The target is a bacterial gluconate 5-dehydrogenase, shown here as a sequence that may cover only one domain. Its binding site combines a strand, a largely hydrophobic helical surface and the loops around them.

Target sequence: MLTQGMAADLARSGVQVNAISPGYFATEMNRALVEDEAFTAWLTARTPAQRWGEVRELAGTLLYLASDASAFVSGQNIFVDGGMTAVV

Starting minibinder, 68 residues: PPLTFEEVKKLLVSDALVEAERGRSPRRIERLSREFGRIQPGFAVEVRLSRDPRRPSVIFIVRRRPPR

At the start, the binder's second strand pairs with the target strand from Gln16 to Ile20, while its first helix lies across target residues including Phe25, Leu58 and Leu63. All structures here are computed, and the binding outcomes are predicted from their interfaces rather than measured. Each design edits the best binder so far, called the parent.

## Design 1: F5L and I59T

What happens when F5L in the first helix is paired with I59T in the second strand? Predicted affinity rises, and both edits carry forward. Leu5 only grazes target Leu63, where phenylalanine packed, and Thr59 stays in light contact with the target strand. Elsewhere, binder Val13, Leu17 and Val45 gain packing against target Ala59, Leu58 and Leu62, respectively. The binder may sit better overall, though neither edit can be credited alone.

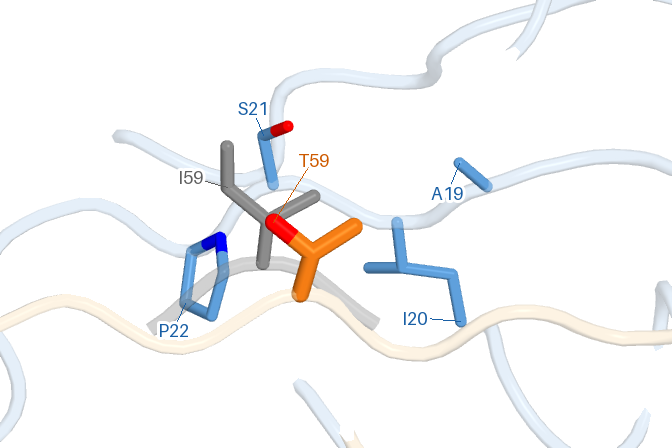
I59T beside target Ala19, Ile20, Ser21 and Pro22, with the old side chain gray, the new one orange and target residues blue. Throughout, dashed lines are the polar contacts of just the one model drawn; only those that persist from model to model count as bonds in the text.

## Design 2: L17H

How does L17H, in the first helix, fare? It ranks worse, so the parent stays. Leu17 nestles among target Pro22, Phe25, Thr27 and Leu58, whereas histidine merely brushes Pro22, Phe25 and Met29. This mostly nonpolar patch probably suits an aliphatic side chain better than a polar ring.

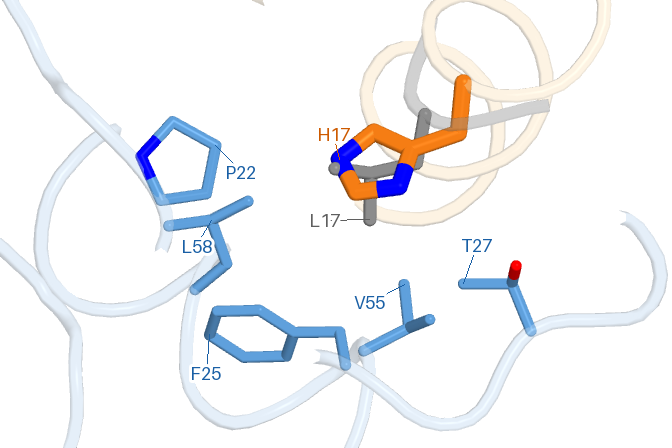
L17H with target Pro22, Phe25, Thr27, Val55 and Leu58.

## Design 3: K9A

What does shortening a first-helix lysine with K9A do? It is expected to enhance affinity greatly, and this design becomes the parent. Lys9 only skims target Ala59 and Leu63, but alanine packs against Leu63, and binder Leu5 now does too. Removing a long, charged side chain plausibly lets the helix settle onto this hydrophobic surface, even though binder Val13 loses its packing with target Val55.

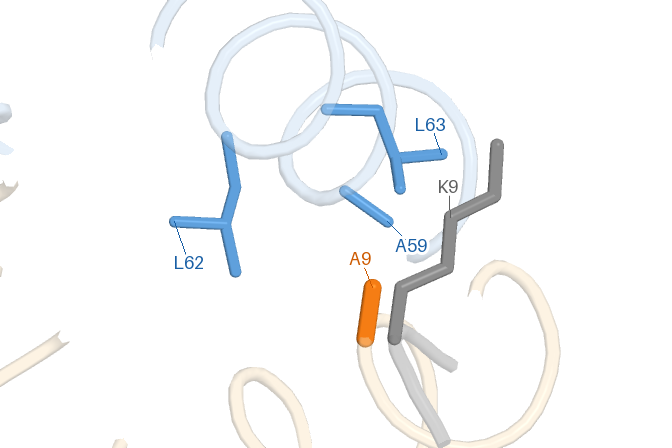
K9A with target Ala59, Leu62 and Leu63.

## Design 4: F43V

And F43V, in the first strand? The edit is predicted to be beneficial and is kept. Valine retains the phenylalanine's contact with target Ala66 but gives up Ser67. Binder Arg64 now packs against both, and binder Glu21 gains a hydrogen bond to target Asn30. The smaller side chain may leave the arginine more room.

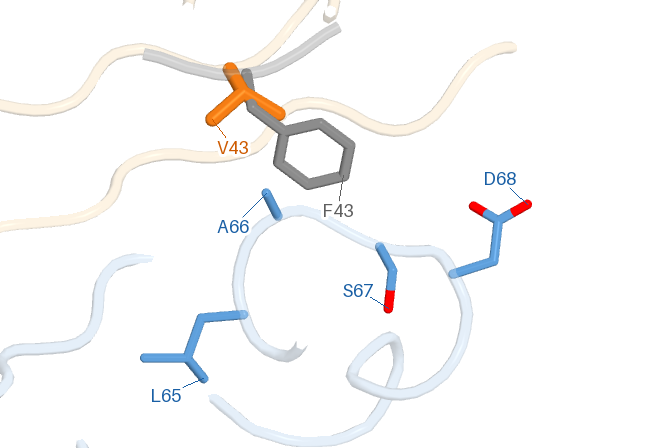
F43V with target Leu65, Ala66, Ser67 and Asp68.

## Design 5: L12F and R65A

What comes of combining L12F in the first helix with R65A in the tail? Predicted affinity falls, and the pair is dropped. Phe12 rests against target Leu62, which leucine hardly reaches. Ala65, however, loses the arginine's hydrogen bond to the backbone of target Ser13 and its packing with Val15. That loss may outweigh the gain, but the two effects cannot be separated.

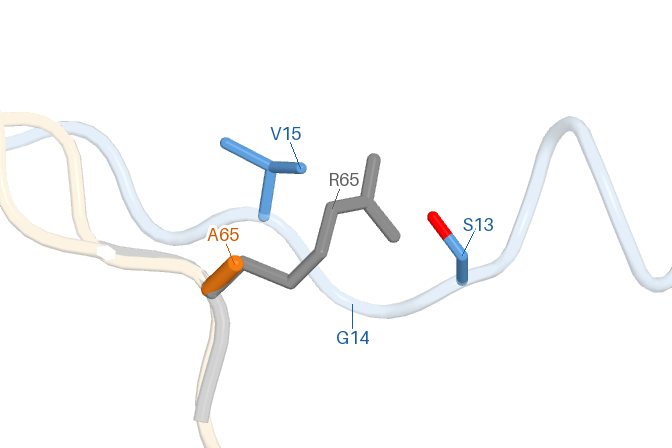
R65A with target Ser13, Gly14 and Val15.

## Design 6: R22S and V62Y

How do R22S in the first helix and V62Y in the second strand work out? The design ranks far worse than the parent. Ser22 loses the arginine's contact with target Met29. Val62 pairs its backbone with target Asn18 and packs against Leu65, while Tyr62 pairs with Gln16 instead, and the whole binder shifts. Tyrosine may be too bulky for the valine's place, although R22S could also contribute.

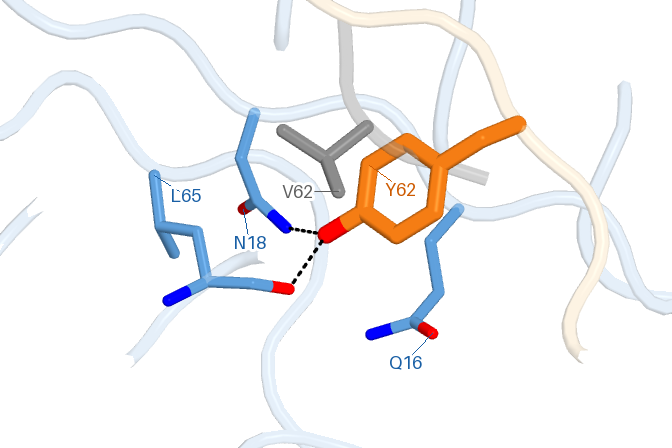
V62Y with target Gln16, Asn18 and Leu65, the old binder laid onto the new pose.

## Design 7: F60G

What if F60G removes a side chain from the second strand? The change is predicted to be strongly deleterious. Phe60 sits against target Ile20, Pro22 and Leu58 and makes a backbone hydrogen bond with Ile20. Glycine keeps none of this, only brushing Asn18 and Ala19. Lost hydrophobic bulk and a more flexible backbone probably both loosen the strand pairing.

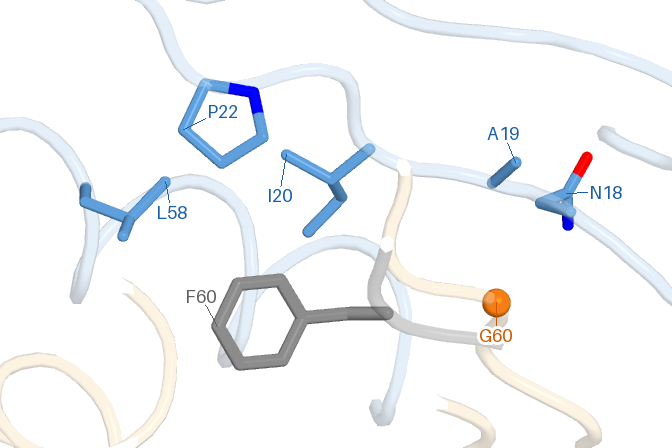
F60G with target Asn18, Ala19, Ile20, Pro22 and Leu58.

## Design 8: F60I

What about F60I at the same position? It is predicted to be neutral, and the parent keeps phenylalanine. Isoleucine preserves the backbone bond and packing with target Ile20, though not the packing with Pro22 and Leu58, while binder Val13 picks up target Leu62. A branched hydrophobic residue that favors strands appears to be enough here.

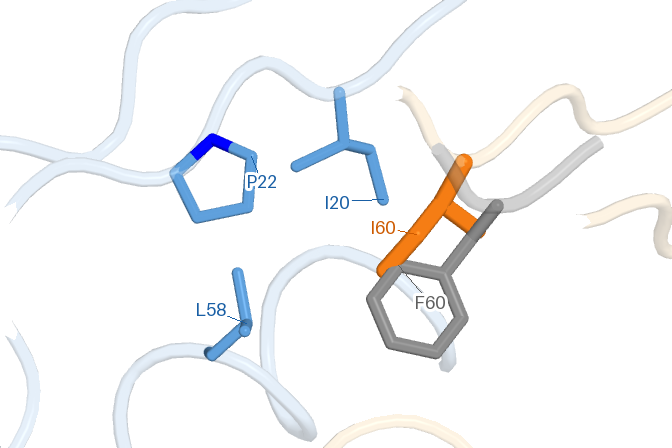
F60I with target Ile20, Pro22 and Leu58.

## Design 9: V13W

How does the first helix respond to V13W? Predicted affinity falls sharply. Val13 fits against target Leu58 and Ala59, and tryptophan spreads over Ile20, Leu58 and Leu62. Meanwhile, binder Leu17 loses its packing with target Pro22 and Leu58, and binder Ser14 with target Val55. The large ring seems to make its contacts at its neighbors' expense.

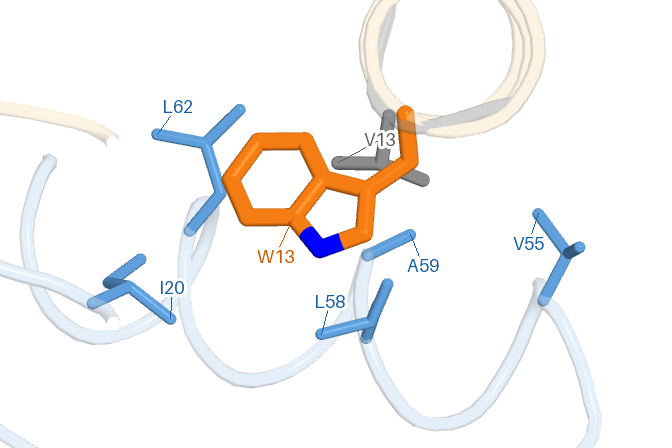
V13W with target Ile20, Val55, Leu58, Ala59 and Leu62.

## Design 10: K10H

Where does K10H, also in the first helix, land? It ranks about level with the parent and is not kept. Histidine packs against target Val55 and Arg56, which lysine only grazes, but binder Ser14 loses its packing with Val55. The changes may simply offset each other.

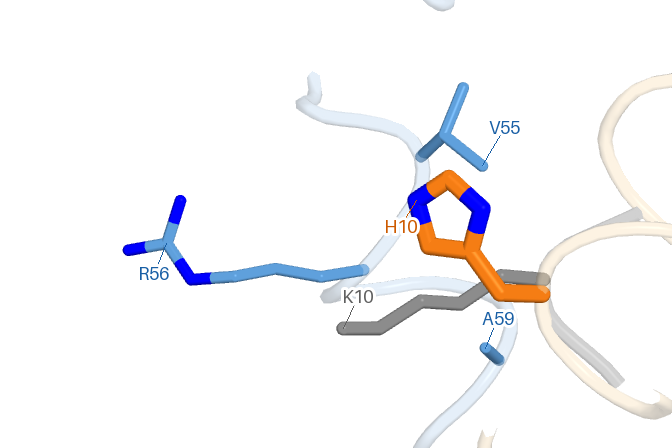
K10H with target Val55, Arg56 and Ala59.

## Design 11: Q40E

What follows when Q40E puts a negative charge in a binder loop? Predicted affinity hardly moves, and the parent stands. Gln40 hydrogen-bonds to the backbone of target Ala66, while glutamate, which lacks the amide donor, makes only faint contact. That bond apparently contributes little.

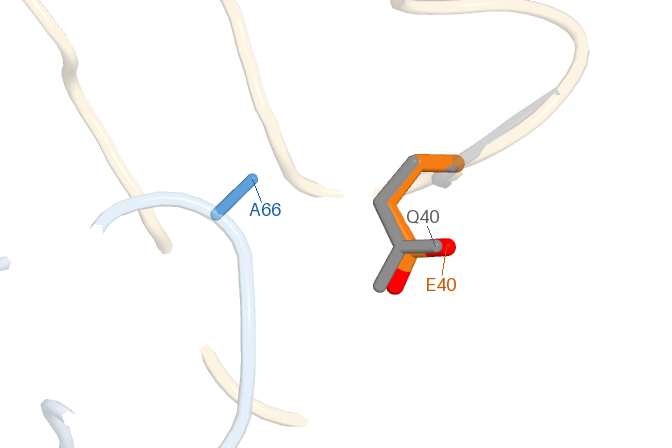
Q40E with target Ala66.

## Design 12: P66L

What is the effect of P66L in the tail? It is expected to leave affinity about the same, so proline stays. Pro66 lightly touches target Gly14 and Gln16. Leucine packs against both and Ala71, and adds a backbone hydrogen bond with Gly14. Binder Arg65 loses its bond to target Ser13, however, so the tail may just be trading one hold for another.

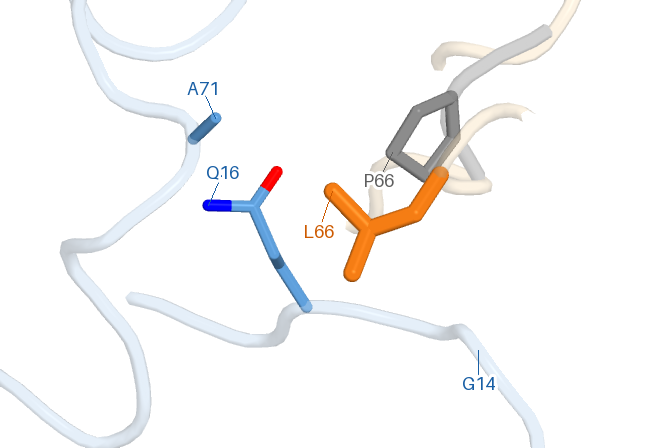
P66L with target Gly14, Gln16 and Ala71.

## Design 13: R64P

How does R64P, at the end of the second strand, compare? It is expected to reduce affinity severely. Arg64 pairs its backbone with target Gln16, hydrogen-bonds to the backbones of Ala66 and Ser67, and forms a salt bridge with Asp68. With proline, the binder cannot be placed reliably, so there are no new contacts to interpret. Proline has neither a backbone NH nor a charged side chain, which likely undoes this network.

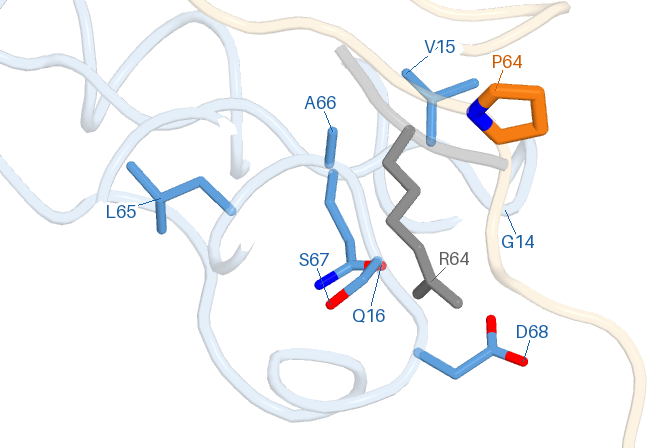
R64P with target Gly14, Val15, Gln16 and Leu65 through Asp68.

## Design 14: G23P and S33R

What do G23P in a loop and S33R in the second helix do together? The pair is predicted to be neutral and is not carried forward. Neither position touches the target consistently, before or after. Elsewhere, binder Lys10 and Val18 gain packing with target Ala59 and Thr27, respectively, perhaps balancing the lost bond between binder Glu21 and target Asn30.

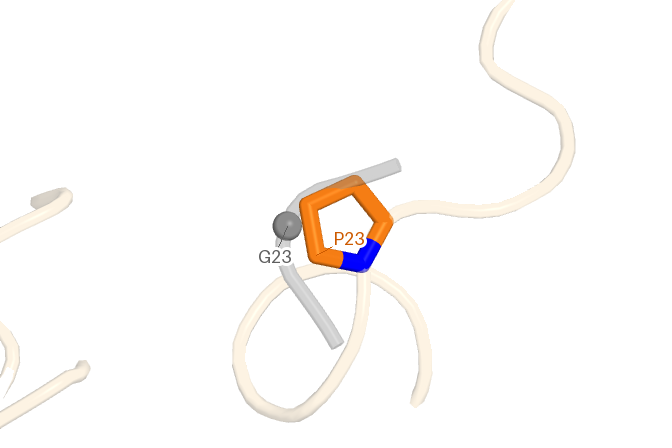
G23P, with no target residue close enough to be drawn.

## Design 15: E21N and V62Y

What if V62Y comes with the first-helix edit E21N? This design ranks far worse than the parent. Asn21 loses the glutamate's hydrogen bond to target Asn30. Tyr62 leaves the valine's partners, target Asn18 and Leu65, for Leu10 and Val17. The binder shifts, and its Thr59 replaces Phe60 in pairing with target Ile20. Both designs containing V62Y move and rank poorly, which points to the tyrosine, though it is never tested alone.

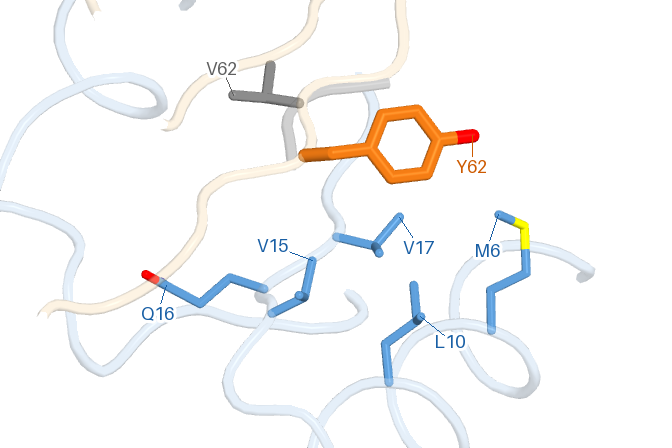
V62Y with target Met6, Leu10, Val15, Gln16 and Val17, the old binder laid onto the new pose.

## Design 16: T59F

How does T59F in the second strand turn out? It is predicted to be deleterious. Thr59 only skims target Ala19 and Ile20, whereas Phe59 bonds to the Ile20 backbone and packs against Ile20, Pro22 and Leu58. In the parent, those contacts belong to binder Phe60. Binder Val58 and Ile61 also lose packing, suggesting that the new ring pulls the strand out of register.

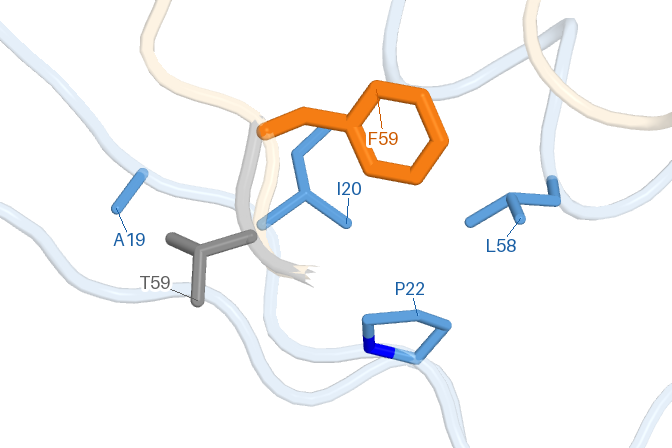
T59F with target Ala19, Ile20, Pro22 and Leu58.

## Design 17: S14G

What does S14G do in the first helix? The ranking is essentially unchanged, and serine stays. Glycine gives up most of the serine's contact with target Val55, while binder Val18 gains packing with target Thr27. The serine contact seems dispensable.

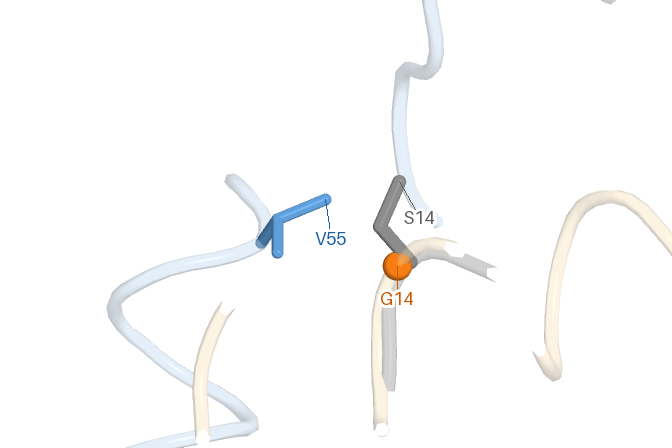
S14G with target Val55.

## Design 18: F60D

And what of F60D in the second strand? Predicted affinity falls steeply. Aspartate loses the phenylalanine's backbone bond to target Ile20 and its packing with Ile20, Pro22 and Leu58, leaving only glancing contact with Asn18 and Ala19. The cost of burying a charge probably keeps it out of this hydrophobic patch.

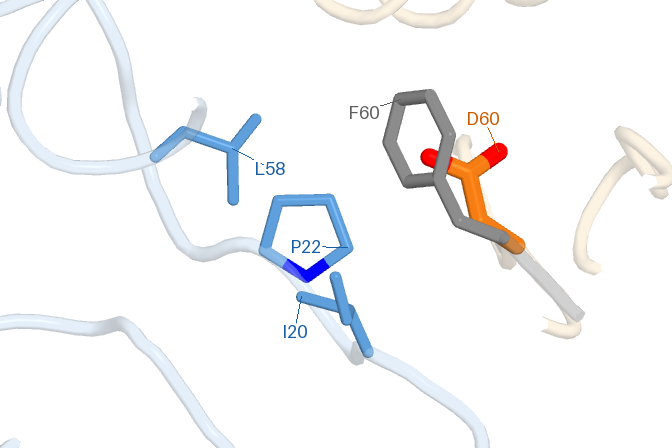
F60D with target Ile20, Pro22 and Leu58.

## The best design and what the target wants

Design 4 is the best overall. It carries F5L, K9A, F43V and I59T, ranks far better than the start and has a confidently predicted interface.

Final sequence: PPLTLEEVAKLLVSDALVEAERGRSPRRIERLSREFGRIQPGVAVEVRLSRDPRRPSVTFIVRRRPPR

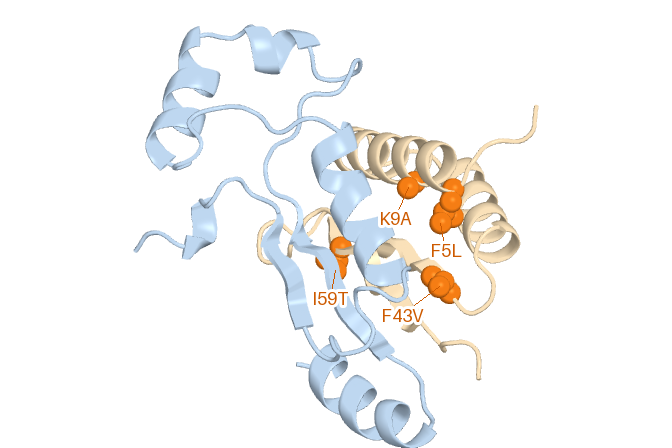
The whole final complex, with the target pale blue, the binder pale orange and the side chains that differ from the start as orange spheres.

The predictions favor a binder strand held in register, with binder positions 60, 62 and 64 pairing with target Ile20, Asn18 and Gln16. Position 60 calls for a substantial hydrophobic side chain, either phenylalanine or isoleucine. Valine appears to suit position 62, and arginine at 64 combines backbone pairing with a salt bridge to target Asp68.

Along the binder's first helix, the predictions favor nonpolar residues of modest size: alanine at 9 against target Leu63, valine at 13 against Leu58 and Ala59, and leucine at 17 beside Pro22 and Phe25. Valine is likewise preferred to phenylalanine at binder position 43, while positions 10, 14, 23, 33, 40 and 66 tolerate the edits tried.

The binder residues to avoid, on these predictions, are glycine or aspartate at 60, proline at 64, histidine at 17, lysine at 9, and large aromatics at 13, 59 and probably 62. Here a side chain that lets the helix and strand sit in place tends to rank better than one that gains contacts by displacing its neighbors.